# Mutating a minibinder against a bacterial lysozyme

Target lysozyme: MTRAINQAGLDLTKDSEGLRLKTYLCPAGRLTIGYGHTGPNVTDGMVIDEAKAEALLAADLAHAGEGVIKAVKASLNDNQYAALCDFVFNLGAGALAGSTLLKKLNAGAADEFLKWDKATVDGVKKALPGLTKRRAAERTLFLTSEA

Starting binder: DEEERRERDERQAARLFRLLRFLRRSGSSDETLAAFAAAFIEAVSERAAELVLEGLPEFFAER

Backbone model:
């Protein structure tokens, strides 16, 4: 599943990357163009216009977003999604995967299961050990990242 | 070379603060902002992480 990045997110990354309409070498020695775009389609001496630079960035952010969607189990508003896309575009999906941020996001979403462990017994709403155990097992399954 | 690495580290730190200000303008809590900063610090060079840590107190005090 893909998710479109909002304009505010696109602008965030544009402000951070800057715009170059001709191929240049980044500090790591890679041929780069547009808003930080690298890859086999970038050749020495290449020239693009701003519309093409924006299209390349949108595609790069959509690719970063695939990593965000795969890793993050929590609901994300459009600005949170954009921020994570910027993060992954800049630092890589591996940096997100290993982060305390990801663990906190996913644990928060999973913890919603734990809230639903009560039932009414003799007119009193209280936690039941069987429900508590089932909710914990569901939380564990939710956190399992199997393809 | 070392000058290019120093400039790259400074740009990375500035990029984090741009991201944090974006999230703050968007209504994110201080807890969320701190979590993004922590993830960033874990992922970047030691020098870039130091620059971020030096700037965080002022960032949160801007309120």
């Amino acid at each position: 599943m893909t998710r479109a990045i909002n304009q505010a997110g696109l602008d965030l990354t544009k402000d951070s990357e800057g715009l170059r309409l001709k191929t240049y070498l980044c500090p790591a020695g890679r041929l780069t163009i547009g808003y930080g775009h690298t890859g086999p389609n970038v050749t020495d001496g290449m020239v693009i216009d701003e519309a093409k630079a924006e299209a390349l960035l949108a595609a790069d952010l959509a690719h970063a977003g695939e990593g965000v969607i795969k890793a993050v189990k929590a609901s994300l508003n459009d600005n949170q999604y954009a921020a994570l896309c910027d993060f992954v575009f800049n630092l890589g999906a591996g940096a997100l995967a290993g982060s305390t941020l990801l663990k906190k996001l996913n644990a928060g979403a999973a913890d919603e299961f734990l809230k639903w462990d009560k039932a009414t017994v003799d007119g009193v709403k209280k936690a039941l050990p069987g429900l508590t155990k089932r909710r914990a097992a569901e939380r564990t399954l939710f956190l399992t990242s199997e393809a | 070379d070392e000058e290019e690495r120093r400039e790259r580290d400074e740009r990375q730190a500035a990029r984090l603060f741009r991201l944090l200000r974006f999230l703050r303008r968007s209504g994110s809590s201080d807890e969320t902002l701190a979590a993004f900063a922590a993830a960033f610090i874990e992922a970047v060079s030691e020098r870039a992480a130091e620059l971020v840590l030096e700037g965080l107190p002022e960032f949160f005090a801007e309120r």

The site is a largely helical surface of lysozyme. Helix 1 of the 63-residue binder lies against the target's Leu12 and Ala83 and a polar group that includes Ser16, Glu17, Asn79, Asp86 and Asn90. Helix 2 covers the target's hydrophobic Leu84, Phe87, Leu91 and Leu101.

All structures and outcomes here are computed rather than measured, so real binding may differ. Each mutant is compared with its template, the best design so far. Residues belong to the binder unless assigned to the target.

## Serine 26 to leucine

Ser26, in helix 1, rests against the target's Asn79 and hydrogen-bonds to it. With leucine, predicted affinity is far lower, and no reliable complex emerges. Leucine lacks the hydroxyl and may be too bulky for this polar spot.

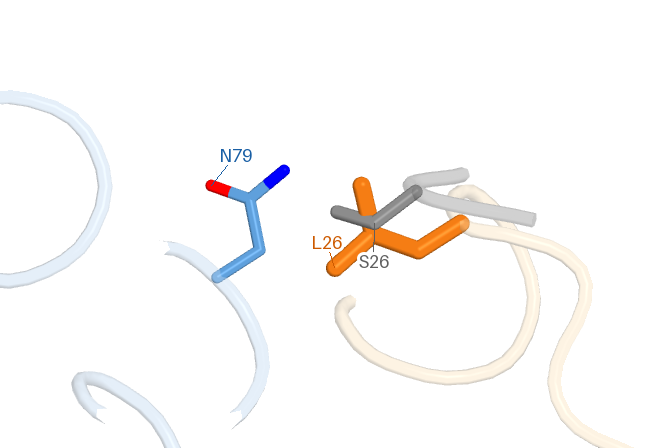
Serine 26 to leucine beside target Asn79, with the old side chain gray, the new one orange and the target blue. In every panel, a dashed line is a polar contact in that particular model; the text follows the consensus of the predictions, so the two can differ.

## Arginine 8 to phenylalanine, leucine 19 to methionine, phenylalanine 22 to threonine, valine 44 to isoleucine

Leu19 touches the target's Ala83, and Phe22 spreads over its Ala8, Leu12, Asn79, Ala82 and Ala83. Arg8 and Val44 only graze target Pro27 and Leu91, respectively. Predicted affinity falls steeply, and the binder's placement becomes uncertain. Threonine may cover too little surface, but no mutation can be singled out.

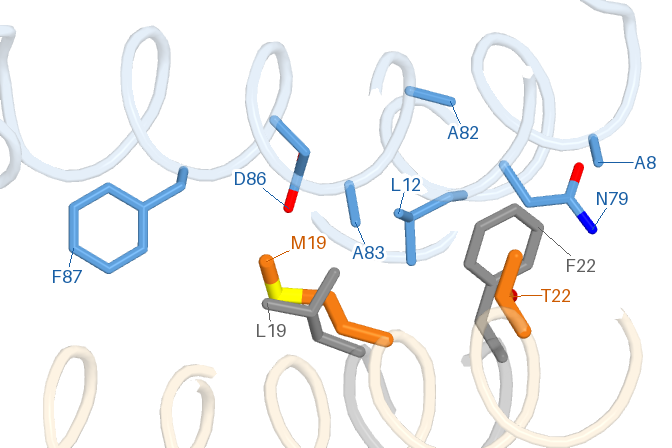
Phenylalanine 22 to threonine and leucine 19 to methionine, near target Leu12, Asn79 and Ala83.

## Glutamine 12 to phenylalanine

Gln12, in helix 1, hydrogen-bonds to the target's Asn90. The mutant has much lower predicted affinity and no dependable binding mode. A likely reason is that a nonpolar ring cannot replace the amide's hydrogen bond.

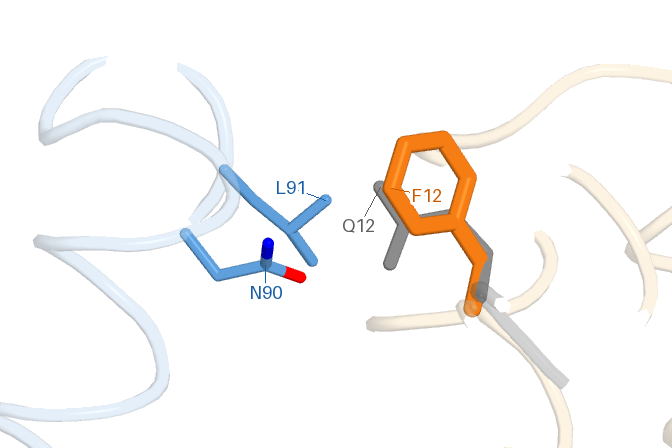
Glutamine 12 to phenylalanine, near target Asn90 and Leu91.

## Threonine 32 to phenylalanine

Thr32, in helix 2, makes no consistent contact with the target. Predicted affinity is far higher with phenylalanine, and this mutant becomes the template. The ring reaches the target's Gln80 and Leu105, probably burying surface that threonine leaves open. Elsewhere, Leu23 and Ser28 engage target Gln80, and Leu19 gains target Leu12.

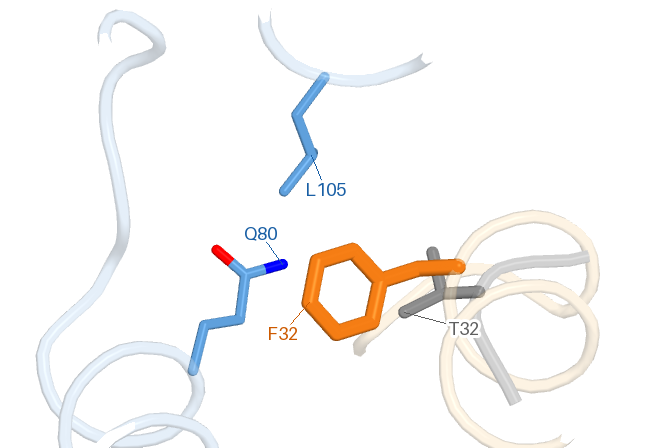
Threonine 32 to phenylalanine, near target Gln80 and Leu105.

## Arginine 15 to aspartate, arginine 18 to glutamine, leucine 19 to isoleucine, phenylalanine 36 to serine

Arg15 forms salt bridges with the target's Glu17 and Asp86, and Arg18 hydrogen-bonds to its Ser16. Leu19 and Phe36 both meet target Ala83, with Phe36 extending across the hydrophobic patch. Predicted affinity is far lower, with no convincing complex. Charge repulsion and loss of the aromatic ring could both contribute.

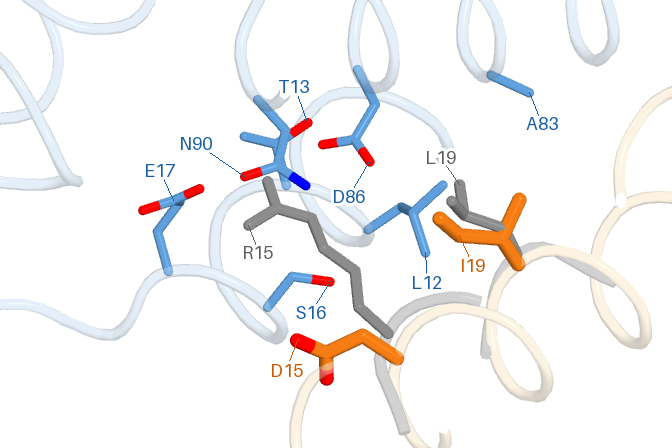
Arginine 15 to aspartate and leucine 19 to isoleucine, near target Leu12, Glu17 and Asp86.

## Glutamine 12 to leucine, arginine 15 to glutamate, arginine 18 to phenylalanine, phenylalanine 32 to leucine

Gln12, Arg15 and Arg18 supply polar links to the target's Ser16, Glu17, Asp86 and Asn90, while Phe32 covers its Gln80 and Leu105. Together these mutations sharply lower predicted affinity, and the binder cannot be placed reliably. Stripping the polar network while placing a carboxylate near the target's acids is a plausible cause.

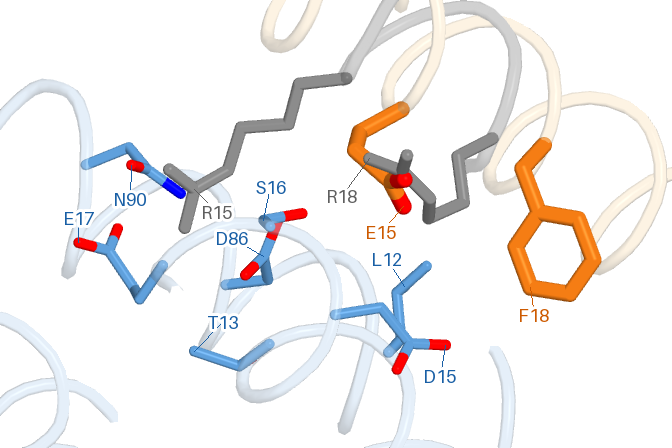
Arginine 15 to glutamate and arginine 18 to phenylalanine, near target Ser16, Glu17 and Asp86.

## Arginine 8 to tyrosine, arginine 15 to methionine, leucine 19 to valine, alanine 39 to aspartate

Arg8 touches target Pro27, Arg15 holds its salt bridges, and Leu19 meets target Leu12, Ala83 and Asp86. Ala39 sits against target Phe87 and Leu101. Predicted affinity is much lower, and the bound arrangement is unclear. Methionine cannot form salt bridges, and aspartate is probably costly to bury, though their effects are not separated.

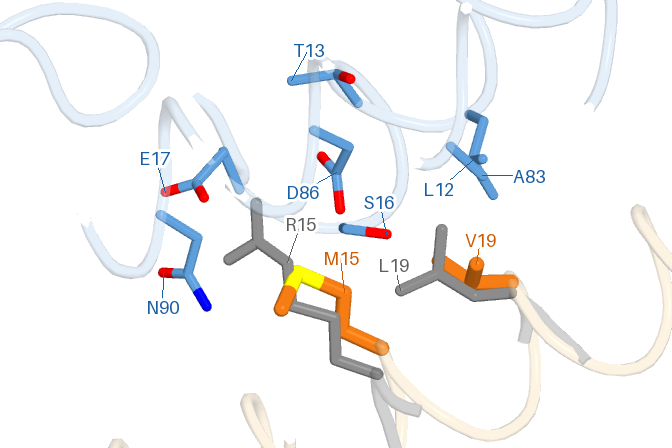
Arginine 15 to methionine and leucine 19 to valine, near target Glu17, Ala83 and Asp86.

## Serine 26 to glycine

In the current template, Ser26 touches the target's Asn79 without hydrogen-bonding to it. Glycine gives higher predicted affinity and is carried forward. Backbone hydrogen bonds appear from Gly26 to target Asn77 and from Phe22 to target Asn79. Removing the side chain may let the helix settle closer, which would also explain the result with leucine.

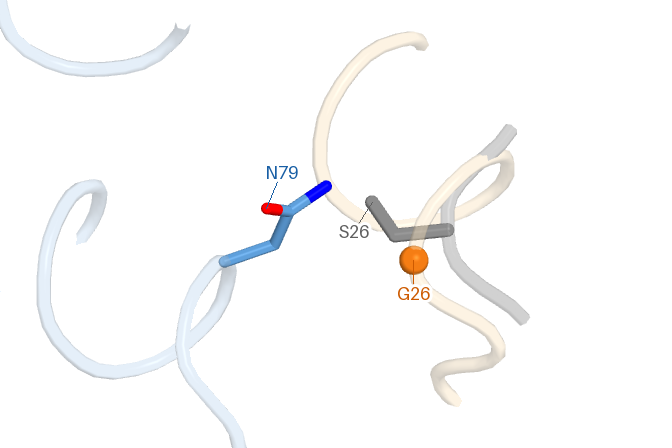
Serine 26 to glycine, beside target Asn79.

## Glutamine 12 to glutamate, glycine 26 to aspartate, phenylalanine 32 to tyrosine, alanine 39 to glycine

Gln12 and Gly26 hydrogen-bond to target Asn90 and Asn77, respectively. Phe32 meets target Gln80 and Leu105, and Ala39 meets target Phe87 and Leu101. The result is far lower predicted affinity. Glu12 and Asp26 still make hydrogen bonds, but Tyr32 loses target Gln80 and Gly39 scarcely reaches its neighbors. Poorer packing and the cost of desolvating new charges may outweigh those bonds.

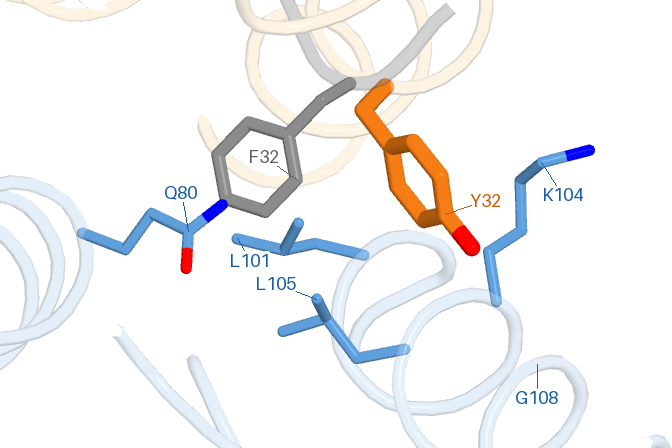
Phenylalanine 32 to tyrosine, near target Gln80, Leu101 and Leu105.

## Phenylalanine 22 to leucine

Phe22, in helix 1, now covers the target's Ala8, Gly9, Leu12, Asn79 and Ala82. Predicted affinity is about the same, so the template stays. Leucine covers less but retains target Leu12 and Asn79 and the backbone hydrogen bond, which may be the interactions that matter.

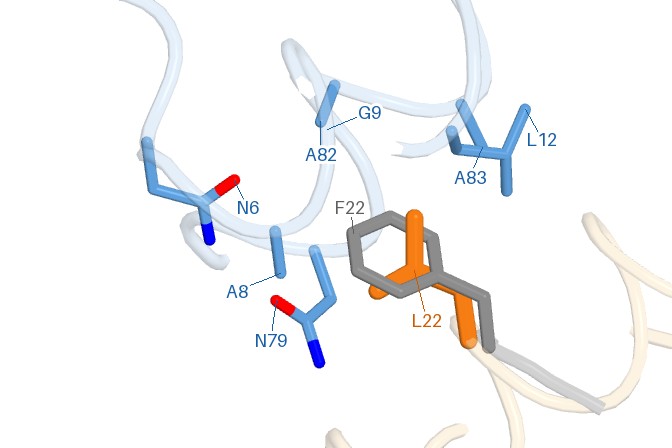
Phenylalanine 22 to leucine, near target Ala8, Leu12 and Asn79.

## Phenylalanine 32 to threonine

Phe32 lies against the target's Gln80 and Leu105. Restoring threonine makes predicted affinity far lower. Thr32 finds no stable partner, and the backbone hydrogen bonds of Phe22 and Gly26 disappear, suggesting that the ring also helps seat helix 1.

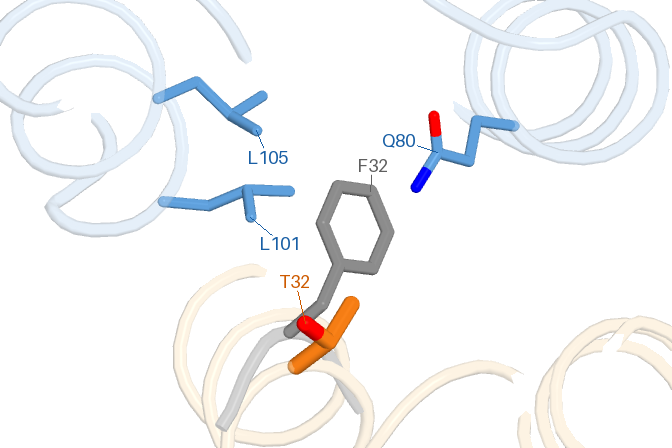
Phenylalanine 32 to threonine, near target Gln80, Leu101 and Leu105.

## Arginine 8 to lysine, serine 28 to tryptophan, phenylalanine 40 to leucine, alanine 43 to glutamine

Arg8 touches target Pro27, and Ser28, in the loop after helix 1, hydrogen-bonds to target Gln80. Phe40 and Ala43 share target Leu91, with Phe40 also on target Phe87. Predicted affinity drops far below the template's, leaving no trustworthy structure. Crowding by tryptophan or weaker helix 2 packing could be responsible.

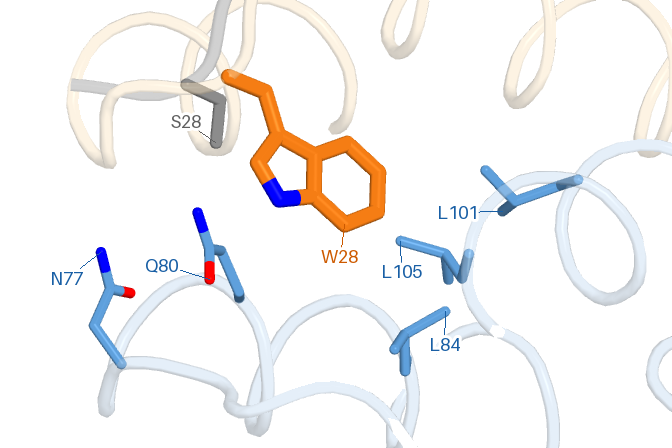
Serine 28 to tryptophan, near target Asn77 and Gln80.

## Arginine 25 to alanine

Arg25, in helix 1, only brushes the target's Asn79. Predicted affinity is essentially unchanged, and the template is kept. Alanine makes the same glancing contact, so the long side chain apparently adds little.

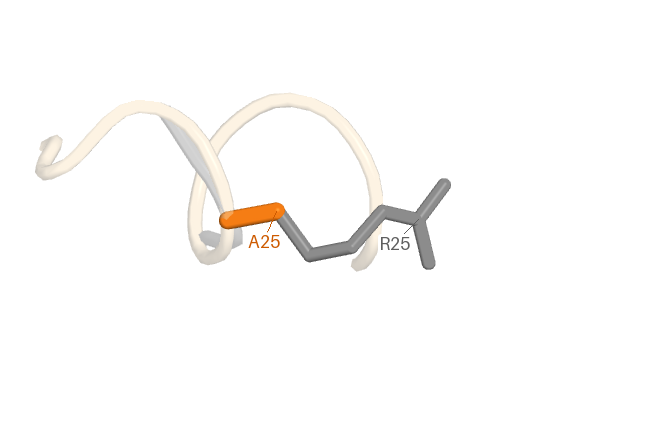
Arginine 25 to alanine, with no target residue near enough to draw.

## Aspartate 1 to serine, arginine 8 to phenylalanine, phenylalanine 22 to leucine, alanine 35 to leucine

Asp1 has no lasting contact, Arg8 touches target Pro27, Phe22 covers the area around target Leu12, and Ala35 meets target Leu101. Predicted affinity is higher, and all four mutations enter the template.

Ser1 remains free, Phe8 keeps target Pro27, and Leu22 keeps target Leu12 and Asn79. Leu35 spans target Thr100, Leu101 and Lys104, and Phe32 gains target Leu101. Since leucine 22 alone changes little, broader packing at position 35 is a plausible explanation, but no mutant isolates it.

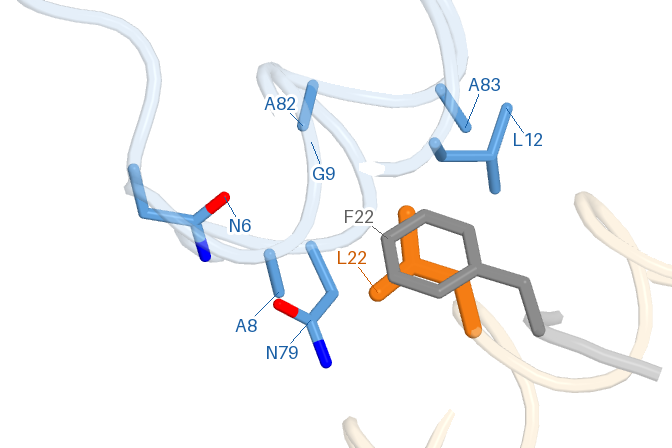
Phenylalanine 22 to leucine in the combined mutant, near target Leu12, Asn79 and Ala82.

## Phenylalanine 8 to isoleucine, leucine 19 to valine, leucine 35 to glycine, alanine 39 to tryptophan

Phe8 touches target Pro27, and Leu19 meets target Leu12, Ala83 and Asp86. Leu35 lies around target Leu101, and Ala39 faces target Phe87. This mutant's predicted affinity is much lower. Trp39 makes broad contact, including target Leu84, Phe87 and Leu96, but the binder shifts, Val19 loses target Asp86 and Gly35 hardly reaches the surface. Tryptophan may act as a wedge while the smaller residues give up packing.

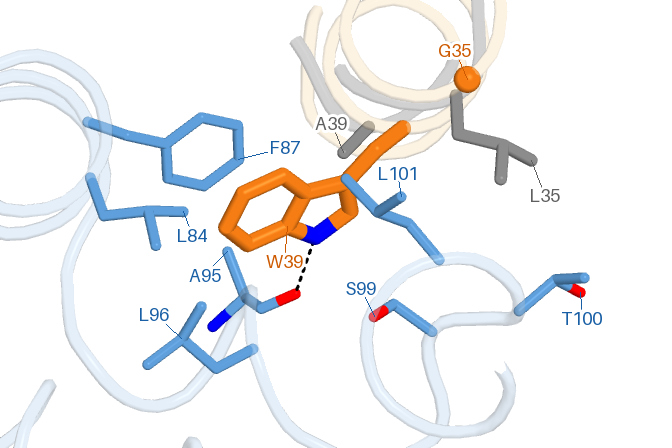
Alanine 39 to tryptophan and leucine 35 to glycine, near target Phe87, Leu96 and Leu101.

## Glutamine 12 to isoleucine

Gln12 still hydrogen-bonds to the target's Asn90. Predicted affinity is lower with isoleucine, so glutamine stays. Ile12 makes no persistent contact, which, like the phenylalanine result, suggests that this position needs a polar group.

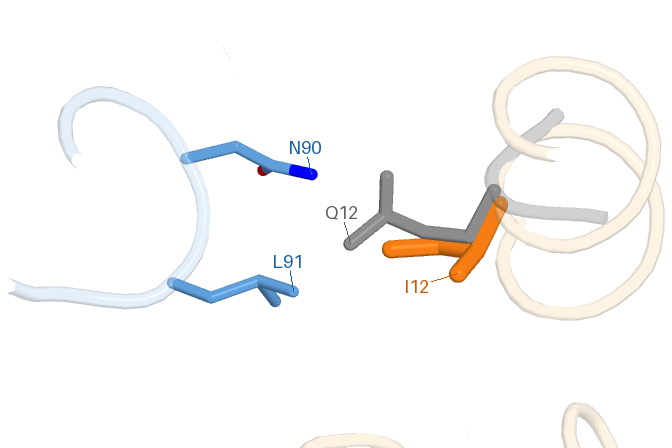
Glutamine 12 to isoleucine, near target Asn90 and Leu91.

## The resulting design

The best design combines aspartate 1 to serine, arginine 8 to phenylalanine, phenylalanine 22 to leucine, serine 26 to glycine, threonine 32 to phenylalanine and alanine 35 to leucine. Its predicted affinity is far higher than the starting binder's, and its interface is modelled with confidence.

Final binder: SEEERREFDERQAARLFRLLRLLRRGGSSDEFLALFAAAFIEAVSERAAELVLEGLPEFFAER

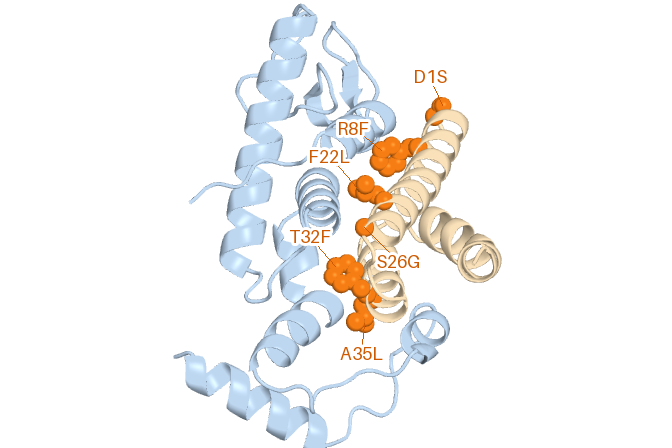
The final complex, with lysozyme pale blue, the binder pale orange and side chains that differ from the start as orange spheres.

## What this lysozyme wants from a binder

Single mutations give the clearest guidance. The predictions favor phenylalanine at 32 against target Gln80 and Leu105, glycine at 26 beside target Asn77, and a hydrogen-bonding glutamine at 12 facing target Asn90. Position 22 accepts leucine or phenylalanine, and position 25 tolerates alanine.

Less directly, modelled contacts and combined mutants favor arginine at 15 for target Glu17 and Asp86, arginine at 18 for target Ser16, and serine at 28 for target Gln80. Hydrophobic coverage comes from leucines at 19, 23 and 35 and phenylalanines at 36 and 40, with small alanines at 39 and 43.

The predictions argue against nonpolar residues at 12, bulk at 26 and threonine at 32. More tentatively, they disfavor losing the positive charge at 15 or placing a charged or very large side chain at 39.